User: The target is a PAS domain-containing protein from an Anaerolineae bacterium: MTHKADLLTSFFDNADAVMYMKDGQGHFIMVNRRAAELAGLSQEELVGKTSYDLVPKDEADRVSAVDQKVRETRAPLNFKDKLTLPSGEVTLLDHKFPVSIDGYPNAIGGIAIVISE

The starting antibody Fv, numbered sequentially along each chain, is: VH: EVQLQESGPSLVKPSQTLSLTCSVTGDTEKVMRLSWIRKFPGNKLEYMGYILYSGSTLYHPSLKSRISITRDTSKNQYYLQLNSVTTEDTATYYCASGELKVWGAGTTVTVSS VL: DIVLTQSPATLSVTPGDSVSLSCRASQSVDYFLHWYQQKSHESPRLLIKYASTLLSGIPSRFSGSGSGTDFTLSINSVETEDFGMYFCQQSDKAPATFGGGTKLEIK

Advisor: All structures and binding effects here are inferred by computation rather than observed.

User: The first step is VH L52M, in CDR-H2, where leucine rests against target K49. Is it likely to hurt the interaction?

Advisor: No, the predicted interaction stays about the same. Methionine lies against target L41 instead, apparently trading one nonpolar contact for another. The working design, the best so far, keeps leucine.

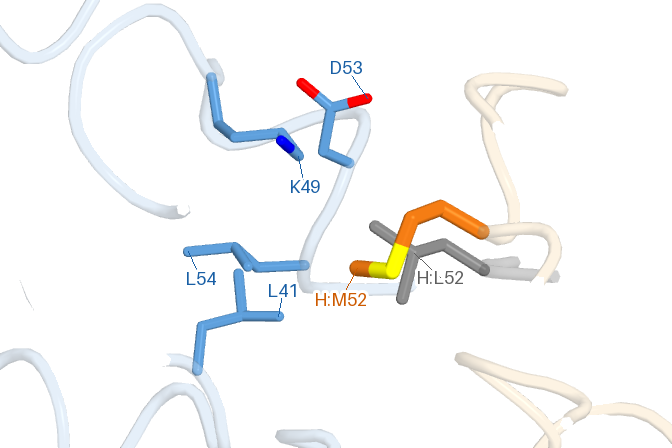
VH L52M near target L41, K49, D53 and L54, with the old side chain gray, the new one orange and the target blue. Here and below, any dashes link polar atoms that lie close in one sampled model; the text counts only contacts that most of the models share.

User: VH Y50, in CDR-H2, touches target L41 and E45 and hydrogen-bonds to E45. Does VH Y50N reduce the binder's hold?

Advisor: Yes, the predicted hold is greatly reduced, so tyrosine stays. No reliable bound arrangement emerges. Asparagine can form hydrogen bonds, but is probably too short to reach E45 while covering L41.

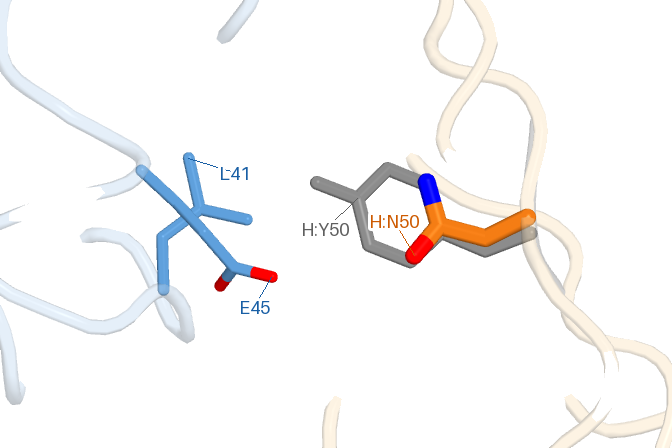
VH Y50N with target L41 and E45.

User: Imagine the working design with only VH L58I, changing a CDR-H2 leucine that lies against target E45. How would affinity compare?

Advisor: Predicted affinity is lower, and the mutation is dropped. Isoleucine only grazes E45, and VL A94 loses its contact with that residue too. Branching next to the backbone may fit this spot poorly.

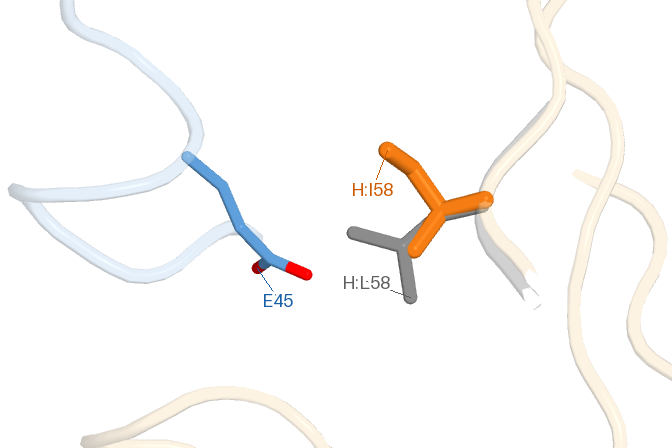
VH L58I with target E45.

User: VL Y31, in CDR-L1, touches target R33 and hydrogen-bonds to target E37. Is VL Y31F likely to hurt?

Advisor: Yes, it likely hurts a great deal and is set aside. The complex cannot be modelled with confidence. Phenylalanine lacks only the hydroxyl, which suggests that the bond to E37 is an important anchor.

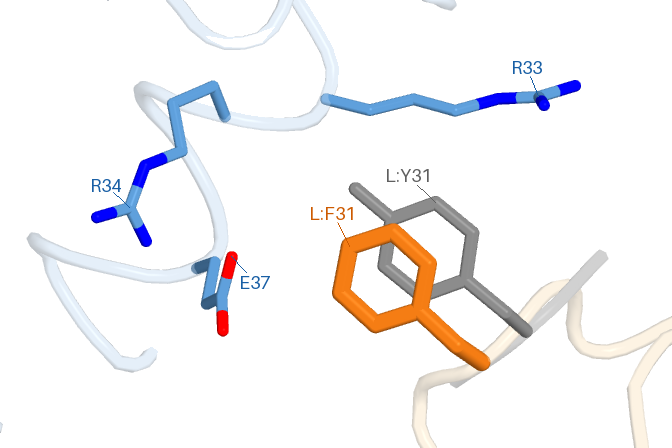
VL Y31F with target R33, R34 and E37.

User: Does VH S56G loosen the hold? This CDR-H2 serine just brushes target K49 and D53.

Advisor: Yes, the modelled hold is reduced, so serine remains. Glycine makes no consistent contact with the target. Such faint contacts hardly explain the loss, though glycine's flexibility could unsettle the loop.

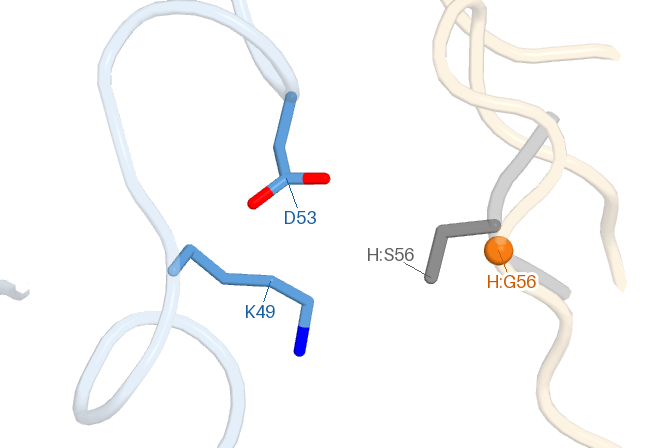
VH S56G with target K49 and D53.

User: Suppose the leucine against target E45 changes another way, as VH L58Y. How would affinity compare?

Advisor: Predicted affinity is roughly unchanged, and the working design keeps leucine. Tyrosine only skims E45, as isoleucine did, but VL A94 retains its contact. Leaving the surroundings undisturbed may matter more here than close packing.

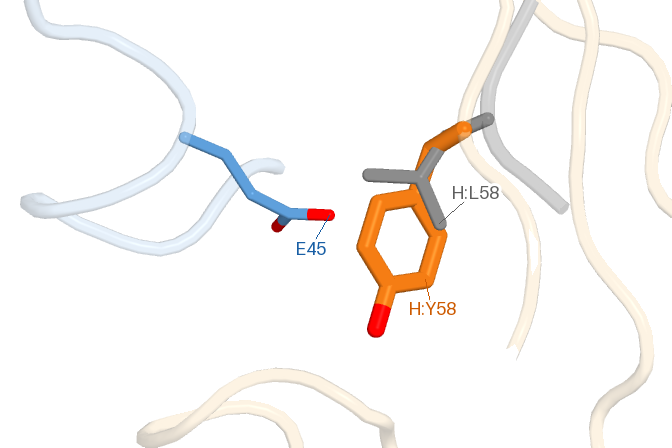
VH L58Y with target E45.

User: VH S54, in CDR-H2, sits against target D53 and hydrogen-bonds to it. Would VH S54T hurt the interaction?

Advisor: Yes, it is predicted to hurt badly, so serine stays. No dependable binding geometry is found. Threonine still has a hydroxyl, but its extra methyl may crowd the site or turn that hydroxyl away from D53.

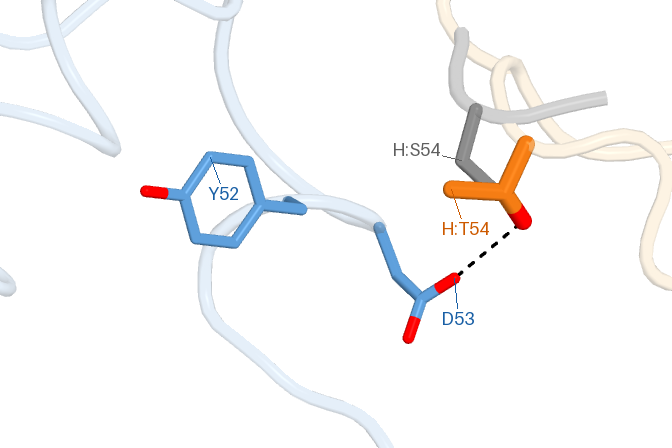
VH S54T with target Y52 and D53.

User: Next is VH Y53F/VL Y31L. The CDR-H2 tyrosine lies against target P56, while the VL tyrosine touches target R33 and bonds to E37. Does the pair reduce the hold?

Advisor: Yes, the computed hold falls sharply, and neither mutation is kept. The binder's placement becomes uncertain. Leucine at VL 31 cannot hydrogen-bond to E37, just as phenylalanine could not, and that could suffice. The effect of VH Y53F alone is unknown.

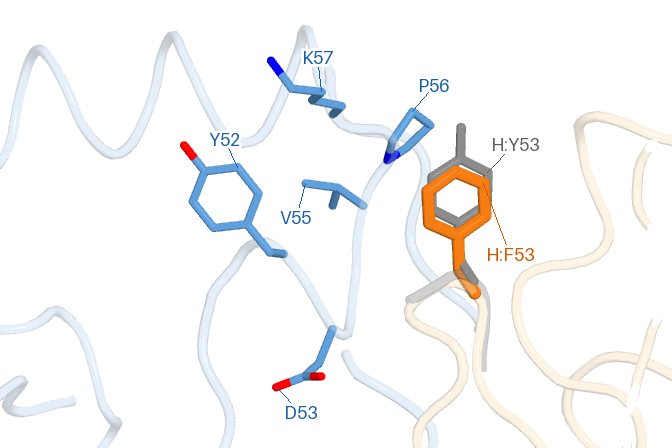
VH Y53F with target Y52, D53, V55, P56 and K57.

User: Imagine only VL S91P, at a CDR-L3 serine in faint contact with target S42. How would affinity compare?

Advisor: Predicted affinity is much lower, so serine is retained. Proline grazes target S42 and E45, while VL A94 comes away from E45. Proline restricts the backbone and lacks an amide hydrogen, so it may reshape the loop.

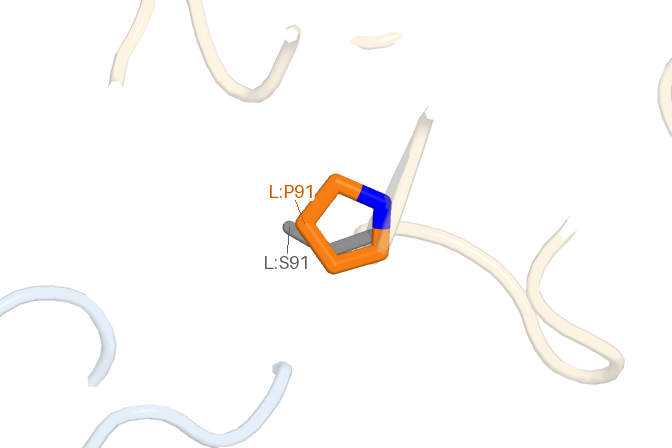
VL S91P, with no target residue close enough to be drawn.

User: Is VH M32I/VL D92S likely to hurt? The CDR-H1 methionine nestles among target V55, P56, T84, L85 and P86, and the CDR-L3 aspartate brushes target S42.

Advisor: No, it should actually help, and both mutations enter the working design. Isoleucine touches target L54, V55, P56, L85 and P86, while serine still just brushes S42. A compact hydrophobic side chain may suit that largely nonpolar patch, and removing a negative charge may help near target E45. Neither mutation can be credited separately.

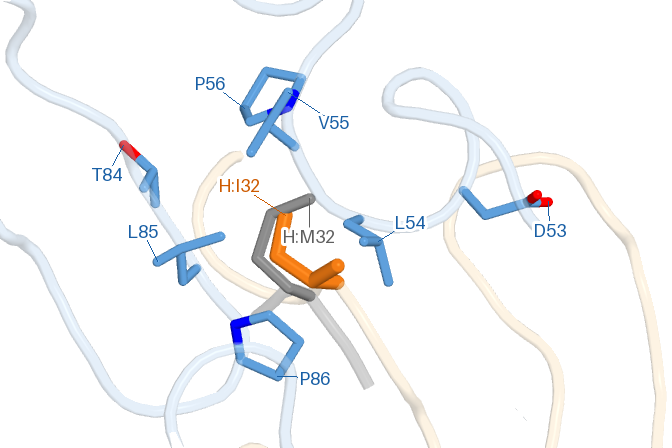
VH M32I with target L54, V55, P56, T84, L85 and P86.

User: Does VH Y53H, replacing the tyrosine against target P56, weaken the hold?

Advisor: No, the predicted hold becomes firmer, and histidine is carried forward. It also rests against P56, so the contacts at this step don't explain the gain. A smaller ring with polar nitrogens may fit better beside the target's backbone.

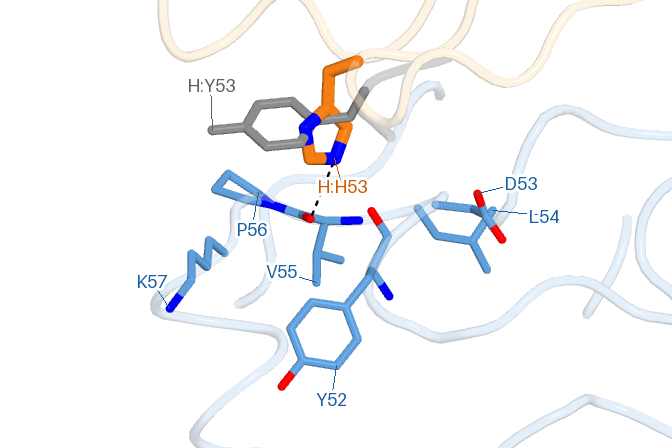
VH Y53H with target Y52, D53, L54, V55, P56 and K57.

User: VL F32, in CDR-L1, lies against target R33 and A36. How would affinity compare with VL F32Y?

Advisor: Predicted affinity is lower, so phenylalanine stays. Tyrosine instead touches target S42 and hydrogen-bonds to target Q43. VH L52 gains contact with target D53, and VL Y31 bonds to the backbone of target R33. However, VH Y50 and VH L58 lose their packing against target E45, as does VL D30 against R33. The added hydroxyl seems to shift the interface at a net cost.

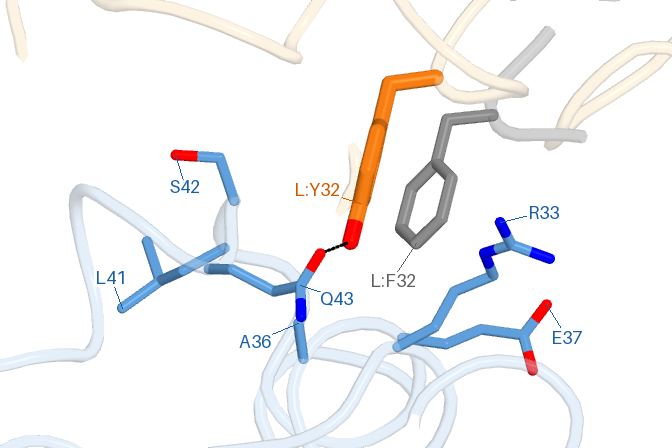
VL F32Y with target R33, A36, S42 and Q43.

User: VL Y50, in CDR-L2, rests against target E37 and hydrogen-bonds to its backbone. Is VL Y50K likely to hurt?

Advisor: Yes, it likely hurts, and it is not adopted. Lysine still touches E37 and forms a salt bridge with it, but the backbone bond is gone. An exposed charge pair, competing with water, may not make up for that bond and the rigid ring.

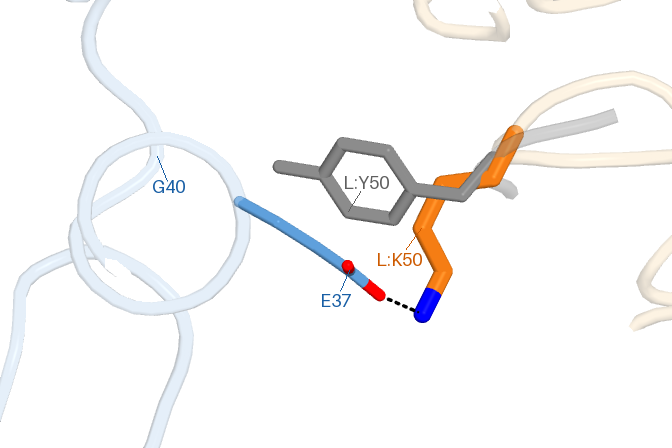
VL Y50K with target E37 and G40.

User: Does VL Y50M/S91D reduce the hold? It changes that same tyrosine at target E37 and the serine that brushes target S42.

Advisor: Yes, the modelled hold is far weaker, and both are discarded. Methionine touches E37 without the backbone bond, and aspartate grazes target G40 and S42. VH R33 gains contact with target L41, but VL Y31 loses its bond to E37. Losing these bonds is a plausible cause, although the blame cannot be divided between the mutations.

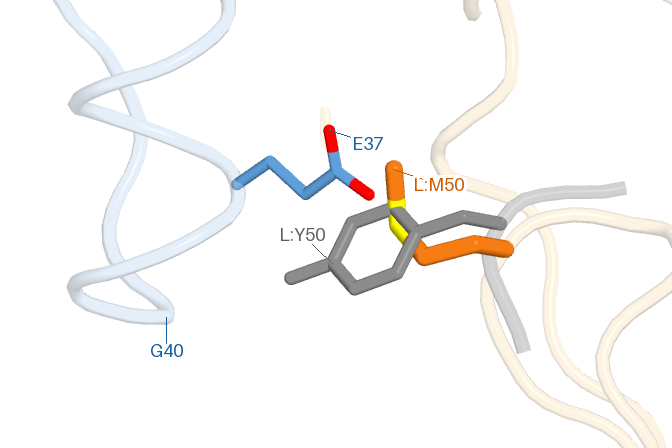
VL Y50M with target E37 and G40.

User: Imagine VH I32F/E99A. In the current model, the isoleucine touches target L54, V55, P56, T84, L85 and P86, and the CDR-H3 glutamate touches target G40 and S87. How would affinity compare?

Advisor: Predicted affinity is much lower, and the working design is unchanged. Phenylalanine reaches only P56, T84 and P86, and alanine has no lasting target contact. VH K30 also loses its contact with T84 and its salt bridge to target E89. The ring may be too bulky to settle in, or alanine too short; this step cannot separate the two.

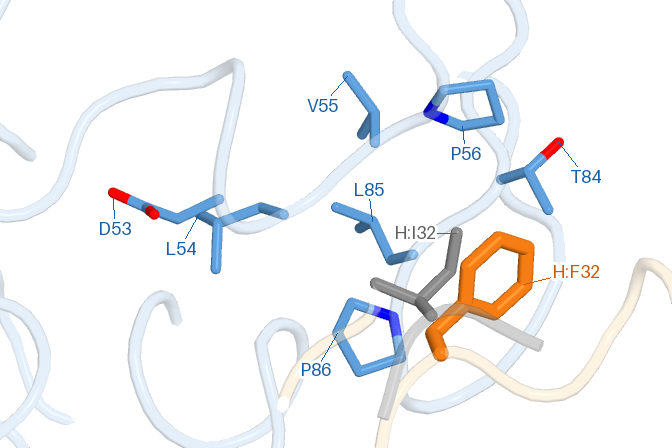
VH I32F with target L54, V55, P56, T84, L85 and P86.

User: VH R33, in CDR-H1, hydrogen-bonds to the backbone of target G40. Is VH R33L likely to hurt?

Advisor: No, it is predicted to help, and it joins the working design. Leucine gives up that bond and settles against target P86, while VH I32 loses contact with target V55. A nonpolar contact with proline probably outweighs a bond that required keeping a charged arginine partly out of water.

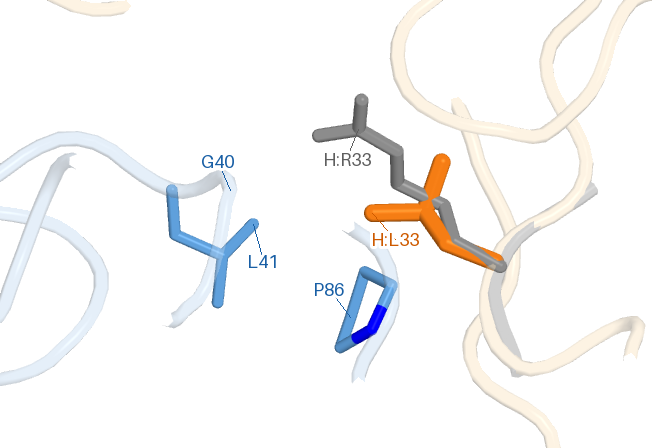
VH R33L with target G40, L41 and P86.

User: Which design comes out best overall?

Advisor: The one carrying VH M32I/R33L/Y53H and VL D92S, which is predicted to bind far better than the start. Its sequence is: VH: EVQLQESGPSLVKPSQTLSLTCSVTGDTEKVILLSWIRKFPGNKLEYMGYILHSGSTLYHPSLKSRISITRDTSKNQYYLQLNSVTTEDTATYYCASGELKVWGAGTTVTVSS VL: DIVLTQSPATLSVTPGDSVSLSCRASQSVDYFLHWYQQKSHESPRLLIKYASTLLSGIPSRFSGSGSGTDFTLSINSVETEDFGMYFCQQSSKAPATFGGGTKLEIK

Its interface is modelled with confidence. In this model VH H53 also hydrogen-bonds to the backbone of target Y52 and V55, which may explain histidine's advantage.

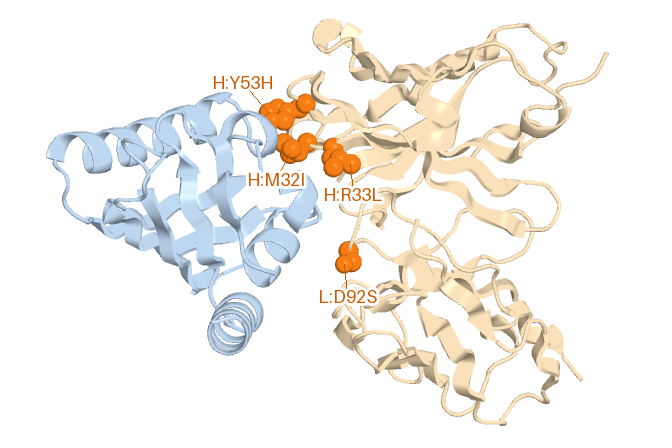
The whole final complex, with the target pale blue, the binder pale orange and the side chains that differ from the start as orange spheres.

User: What does this target want from a binder?

Advisor: The predictions favor aliphatic side chains at VH 32 and 33, against the target patch formed by L54, P56, T84, L85 and P86, with histidine at VH 53 beside P56.

They also favor precisely placed hydroxyls facing the target's acidic residues: VH Y50 at E45, VH S54 at D53, VL Y31 at E37, and VL Y50 at the backbone of E37. VL 32 does better with phenylalanine than tyrosine against target R33 and A36. Salt bridges from VH K30 to target E89 and VL D30 to target R33 persist, though neither position was varied. There is some latitude at VH 52, which accepts methionine, and VH 58, which accepts tyrosine.

The predictions argue against removing or crowding those hydroxyls, swapping VL Y50 for lysine, and placing isoleucine at VH 58, glycine at VH 56 or proline at VL 91. The pairs VH I32F/E99A and VL Y50M/S91D are also disfavored. A new hydrogen bond or salt bridge is no assurance of better predicted binding when it displaces existing contacts.